# Binding a positively charged face of a four-helix bundle

How does a binder settle on a surface crowded with arginine and lysine? These side chains offer charged tips for salt bridges and long hydrocarbon stems for packing. Our target, a bacterial four-helix bundle protein, mixes them with glutamates and nonpolar residues.

Target: MEADELSERLLDLAARIGKVVDALPDTRLGRHIAGQLVRSGTSPAPNYEEACSAESRKDLIHKLRIALKELRETRCWVRLIIRAELLPEKRMSEILGHTDSLCKIIGQSVVTAKRNEVAEKAKSKRPSPK

Starting binder, 88 residues: EAEDIEEILDDLEEHFEDLVELAGEGYDEELVESAESLGELMDETAEIIEASGLSRREKRRLLRRLRRLMRRQRKAHRRILREYRRQQ

Two binder helices lie across the site. All structures and binding outcomes here are predicted, not measured. Each design modifies the best design so far, initially the starting binder, and is compared with it. Substituted residues always belong to the binder, and the partners they touch to the target.

## 1. Positions 41, 44 and 54

We put glutamate in place of Leu41, tryptophan in place of Glu44 and alanine in place of Leu54. Leu41 packs against Cys76 and Trp77, Glu44 pairs with Arg28 and touches Leu29, His32 and Trp77, and Leu54 grazes Arg83.

Together they shift predicted binding very unfavorably and are dropped. Glu41 hydrogen-bonds to Trp77 but sits near the like-charged Glu73, Trp44 packs without a salt bridge, and Ala54 has no steady partner. Either charge change could be responsible.

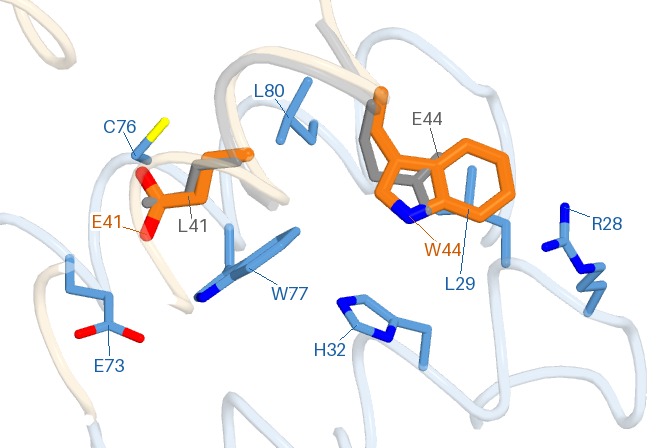
Binder Trp44 and Glu41 near target Arg28, Glu73 and Trp77, with old side chains gray, new ones orange and target residues blue. Here and below, any dashes link polar atoms that lie close in one sampled model; some don't hold up in repeat predictions, and the text doesn't count them.

## 2. Positions 11, 21 and 47

Next come isoleucine in place of Asp11, alanine in place of Glu21 and proline in place of Glu47. The original acids pair with Arg75 and Arg79, with Arg65, and with Arg28, respectively.

This variant shows greatly reduced predicted binding and is discarded. No reliable pose emerges. Lost charge pairs or a proline-distorted helix could explain this.

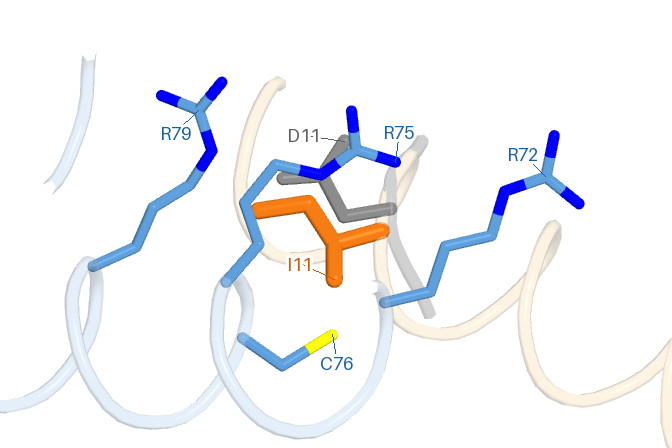
Isoleucine in place of Asp11, laid onto the earlier pose near target Arg75 and Arg79.

## 3. Position 22

Consider histidine in place of Leu22, which rests against Arg65 and Lys69.

Once it is made, the binder is predicted to grip far more loosely, so leucine stays. His22 makes no steady contact, suggesting that a rigid ring fits these stems poorly.

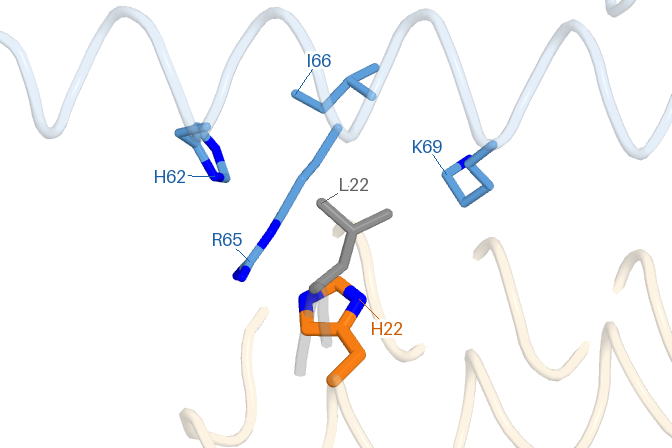
Histidine in place of Leu22, with target Arg65 and Lys69.

## 4. Position 30

Now take proline in place of Glu30, which lies near the like-charged Glu70.

Following this substitution, the modelled complex shows improved binding, and this becomes the best design so far. Pro30 packs against Ile66. Trading repulsion for nonpolar contact probably helps.

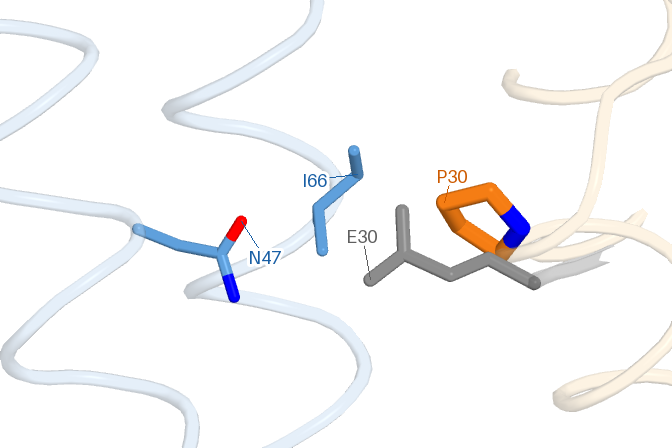
Proline in place of Glu30, with target Asn47 and Ile66.

## 5. Positions 21, 25 and 30

We combine serine in place of Glu21, aspartate in place of Glu25 and tyrosine in place of Pro30. Both glutamates pair with Arg65, Glu25 also hydrogen-bonds to His62, and Pro30 touches Ile66.

The combination is expected to improve binding, and all three substitutions carry forward. Ser21 only packs against Arg65, while Asp25 keeps the salt bridge and hydrogen bond. Tyr30 packs against Ile66 and Glu70 and hydrogen-bonds to the latter. That looks helpful, but credit cannot be divided.

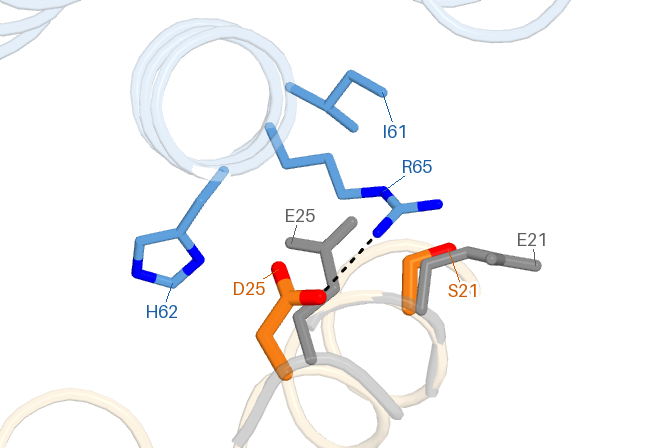
Aspartate in place of Glu25 and serine in place of Glu21, with target His62 and Arg65.

## 6. Position 15

Here we try phenylalanine in place of His15, which packs against Lys69 and Glu73.

Placed in the best design so far, it leaves predicted binding about where it was and is not adopted. Phe15 keeps both partners, so a flat ring may matter more than histidine's polarity.

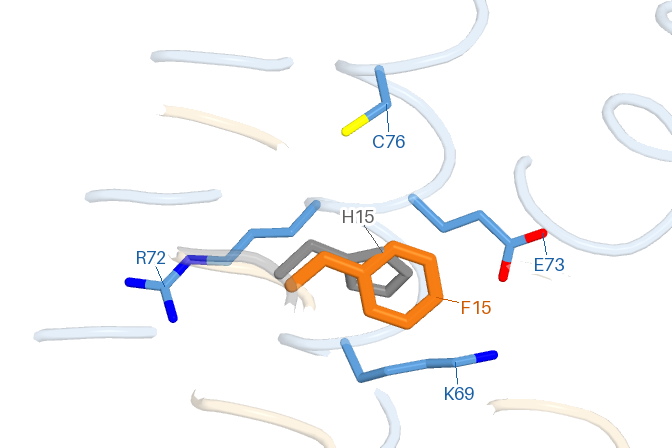
Phenylalanine in place of His15, with target Lys69 and Glu73.

## 7. Positions 8, 11 and 44

This design has asparagine in place of both Ile8 and Asp11, and lysine in place of Glu44. Ile8 packs against Arg79, Leu80 and Arg83, Asp11 pairs with Arg75 and Arg79, and Glu44 with Arg28.

The variant shows sharply reduced computed binding and is dropped. The binder adopts another pose, with Asn11 against Lys114 and Lys44 unengaged. Losing nonpolar packing and complementary charges together plausibly undermines the original pose.

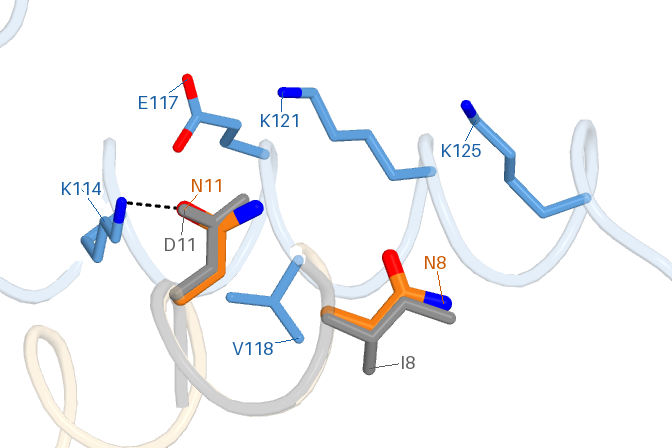
Asparagine in place of Asp11 and Ile8, with the old binder laid onto the new pose near target Lys114 and Lys121.

## 8. Positions 4, 30 and 44

We put glutamate in place of Asp4, arginine in place of Tyr30 and phenylalanine in place of Glu44. Asp4 pairs with Arg83, Tyr30 contacts Ile66 and Glu70, and Glu44 pairs with Arg28.

With these made, the predicted grip is looser, so none is kept. Glu4 retains its salt bridge. Arg30 pairs with Glu70 and Glu73 but approaches the positive Arg39 and Lys69, while Phe44 finds nonpolar partners and loses Arg28. The costs apparently outweigh the gains.

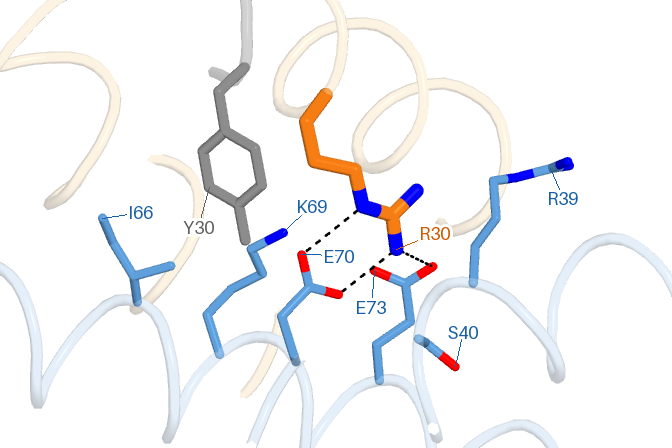
Arginine in place of Tyr30, among target Arg39, Lys69, Glu70 and Glu73.

## 9. Position 30

Now arginine in place of Tyr30 stands alone, replacing the ring that contacts Ile66 and Glu70.

The modelled complex shows severely impaired binding, and tyrosine stays. Arg30 touches Ile66 and hydrogen-bonds to Asn47 but misses Glu70. With glutamate also disfavored, this position seems to prefer uncharged rings. The contacts do not explain why arginine fares worse alone than in design 8.

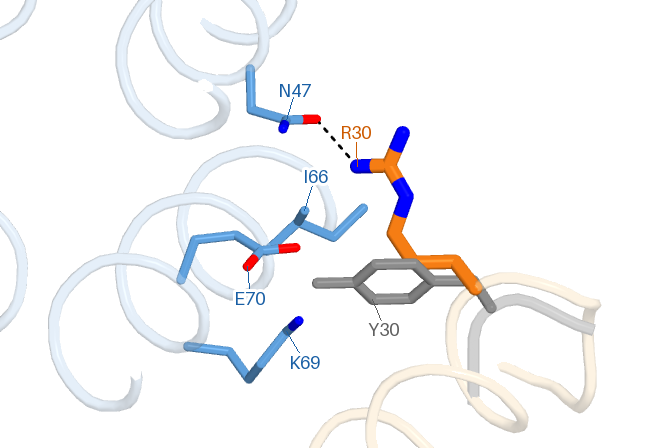
Arginine in place of Tyr30, with target Asn47, Ile66 and Glu70.

## 10. Position 15

Consider leucine in place of His15, the ring lying against Lys69 and Glu73.

This is expected to weaken binding greatly and is rejected. The pose changes, taking Leu15 to Val110 and Lys114. Since phenylalanine is tolerated, aromatic shape seems to supply something that hydrophobicity alone cannot.

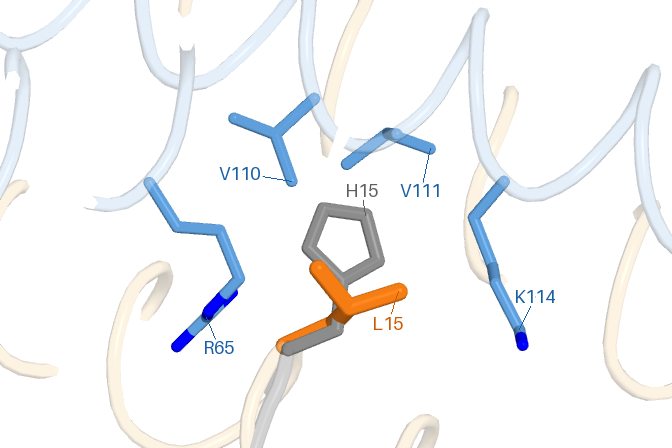
Leucine in place of His15, with the old binder laid onto the new pose near target Val110 and Lys114.

## 11. Position 1

Next is glycine in place of Glu1, which makes a backbone hydrogen bond with Arg83.

In the best design so far, this leaves predicted binding essentially where it was, and Glu1 stays. Gly1 keeps the bond, which presumably needs no particular side chain.

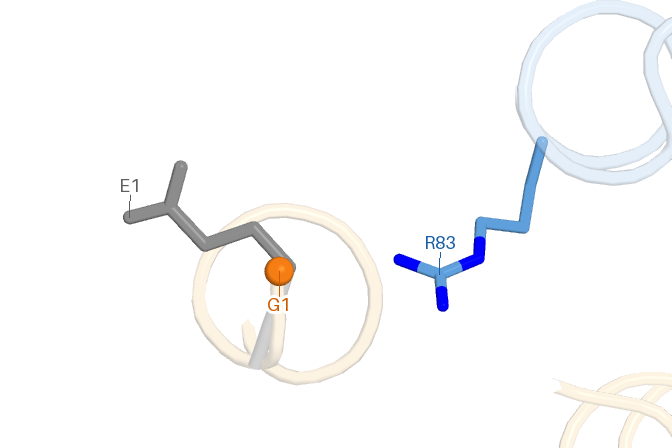
Glycine in place of Glu1, with target Arg83.

## 12. Position 22

We try phenylalanine in place of Leu22, which packs against Arg65 and Lys69.

The variant shows much lower predicted binding and is discarded. Phe22 touches only Arg65, and binder Asp25 loses its hydrogen bond to target His62. As with histidine, a ring seems the wrong shape here.

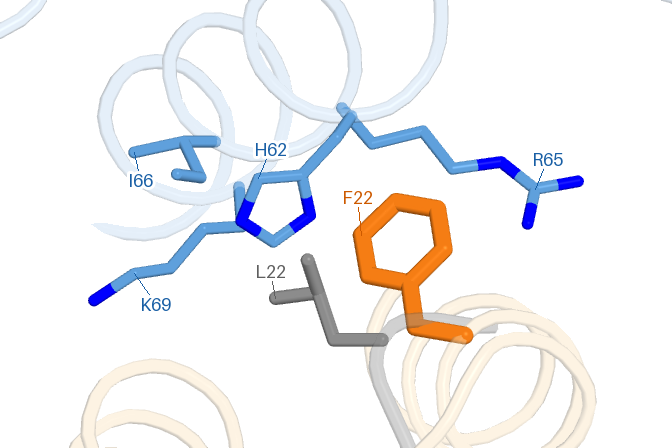
Phenylalanine in place of Leu22, with target His62, Arg65 and Lys69.

## 13. Positions 7, 14 and 25

Take alanine in place of Glu7, lysine in place of Glu14 and serine in place of Asp25. These acids pair with Arg79, with Arg72 and Arg75, and with Arg65, respectively.

Once these are made, the binder is predicted to hold far more loosely, so the acids remain. Ser25 still hydrogen-bonds to His62, but the salt bridges at these positions vanish and Lys14 faces Arg75. The combined electrostatic loss is the likely cause.

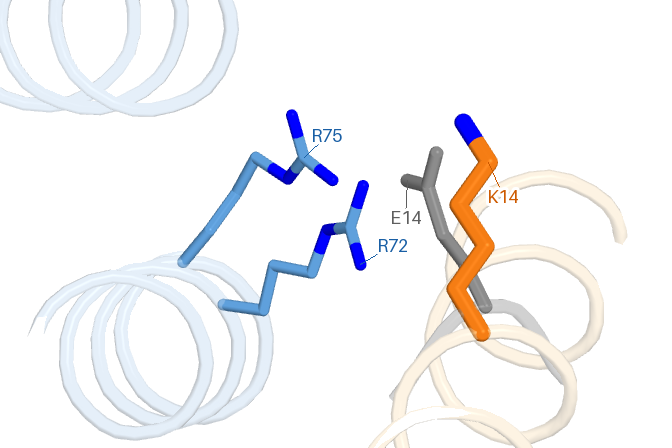
Lysine in place of Glu14, with target Arg72 and Arg75.

## 14. Positions 37, 44 and 48

We combine aspartate in place of Ser37, alanine in place of Glu44 and threonine in place of Ile48. Ser37 hydrogen-bonds to Gln36, Glu44 pairs with Arg28 and packs nearby, and Ile48 touches Leu80, Arg83 and Ala84.

Afterward the modelled complex shows impaired binding, and the set is dropped. Asp37 pairs with Arg39 and Lys69 but approaches Glu73. Ala44 touches only Trp77, and the more polar Thr48 keeps isoleucine's partners. The new salt bridges apparently cannot offset the other changes.

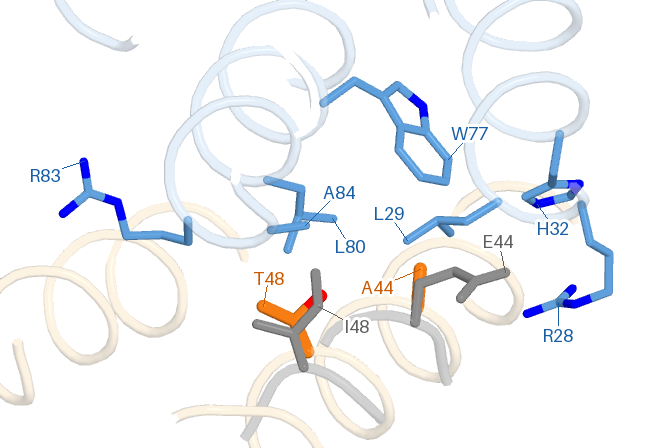
Alanine in place of Glu44 and threonine in place of Ile48, near target Arg28, Trp77 and Leu80.

## 15. Position 4

Consider histidine in place of Asp4, which forms a salt bridge with Arg83.

It is expected to leave binding much as it is and is not adopted. His4 merely brushes Arg83 and Glu89, suggesting that this peripheral bridge contributes little.

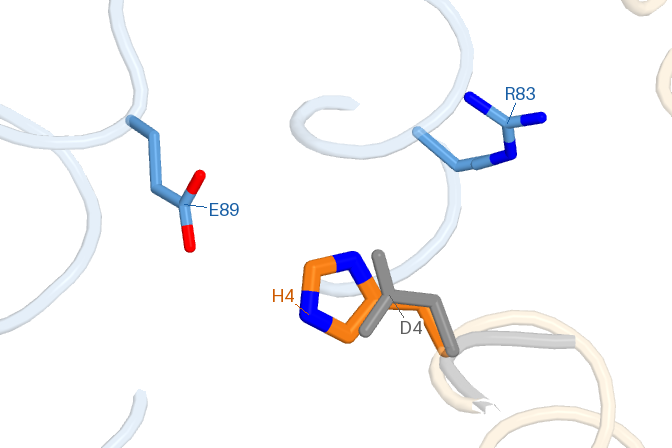
Histidine in place of Asp4, with target Arg83 and Glu89.

## 16. Position 41

Now we put phenylalanine in place of Leu41, which packs against Cys76 and Trp77.

This shifts predicted binding strongly for the worse, so leucine stays. Phe41 keeps both partners and adds Leu80, while binder Ile48 loses contact with target Arg83. The ring may be too bulky, though the contacts give little explanation.

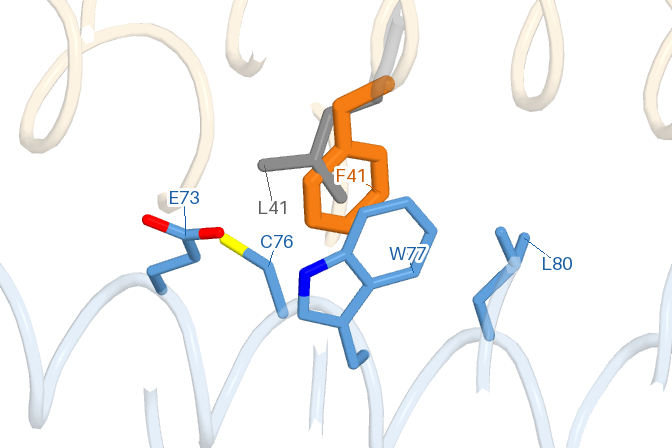
Phenylalanine in place of Leu41, with target Cys76, Trp77 and Leu80.

## 17. Position 4

Take asparagine in place of Asp4, the partner of Arg83.

The variant shows roughly unchanged predicted binding and is not kept. Asn4 only grazes Arg83, which again suggests that this charge is dispensable.

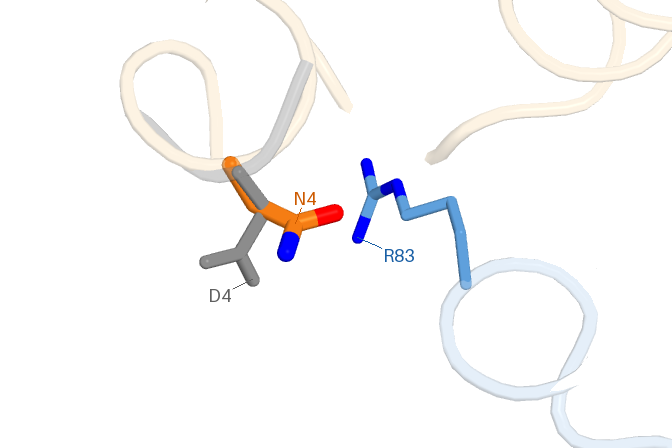
Asparagine in place of Asp4, with target Arg83.

## What this target wants from a binder

The best overall is design 5, carrying Ser21, Asp25 and Tyr30. Its modelled interface is confident, and its predicted binding far exceeds that of the starting binder.

Final binder: EAEDIEEILDDLEEHFEDLVSLAGDGYDEYLVESAESLGELMDETAEIIEASGLSRREKRRLLRRLRRLMRRQRKAHRRILREYRRQQ

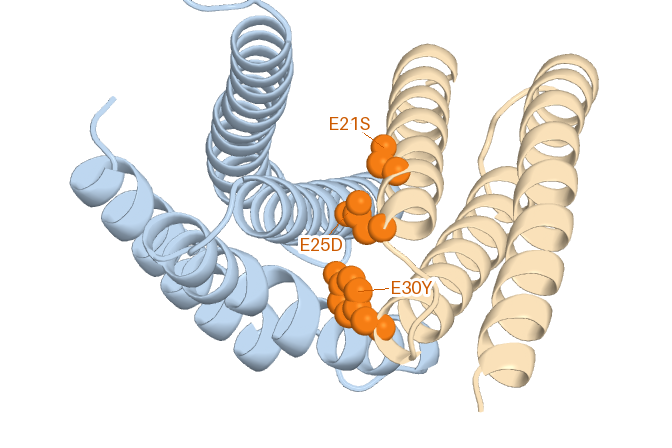
The whole final complex, with the target pale blue, the binder pale orange and side chains that differ from the start as orange spheres.

The predictions favor acids at binder positions 7, 11, 14, 25, 44 and 47, facing the target's arginines, although these were altered only in combinations. Binder Asp18 pairs with target Arg72 but is untested. The side chains at binder positions 1 and 4 appear tolerant.

Among these charges, the predictions favor closely matched shapes: leucine at binder position 22 against target Arg65 and Lys69, leucine at 41 against Cys76 and Trp77, an aromatic ring at 15, and an uncharged ring at 30 against Ile66. Binder Ile8 and Ile48 add packing around target Leu80, though neither is tested alone. The changes to avoid, according to the predictions, are rings at 22 or 41, leucine at 15, a charge at 30, and removing or reversing several acids at once.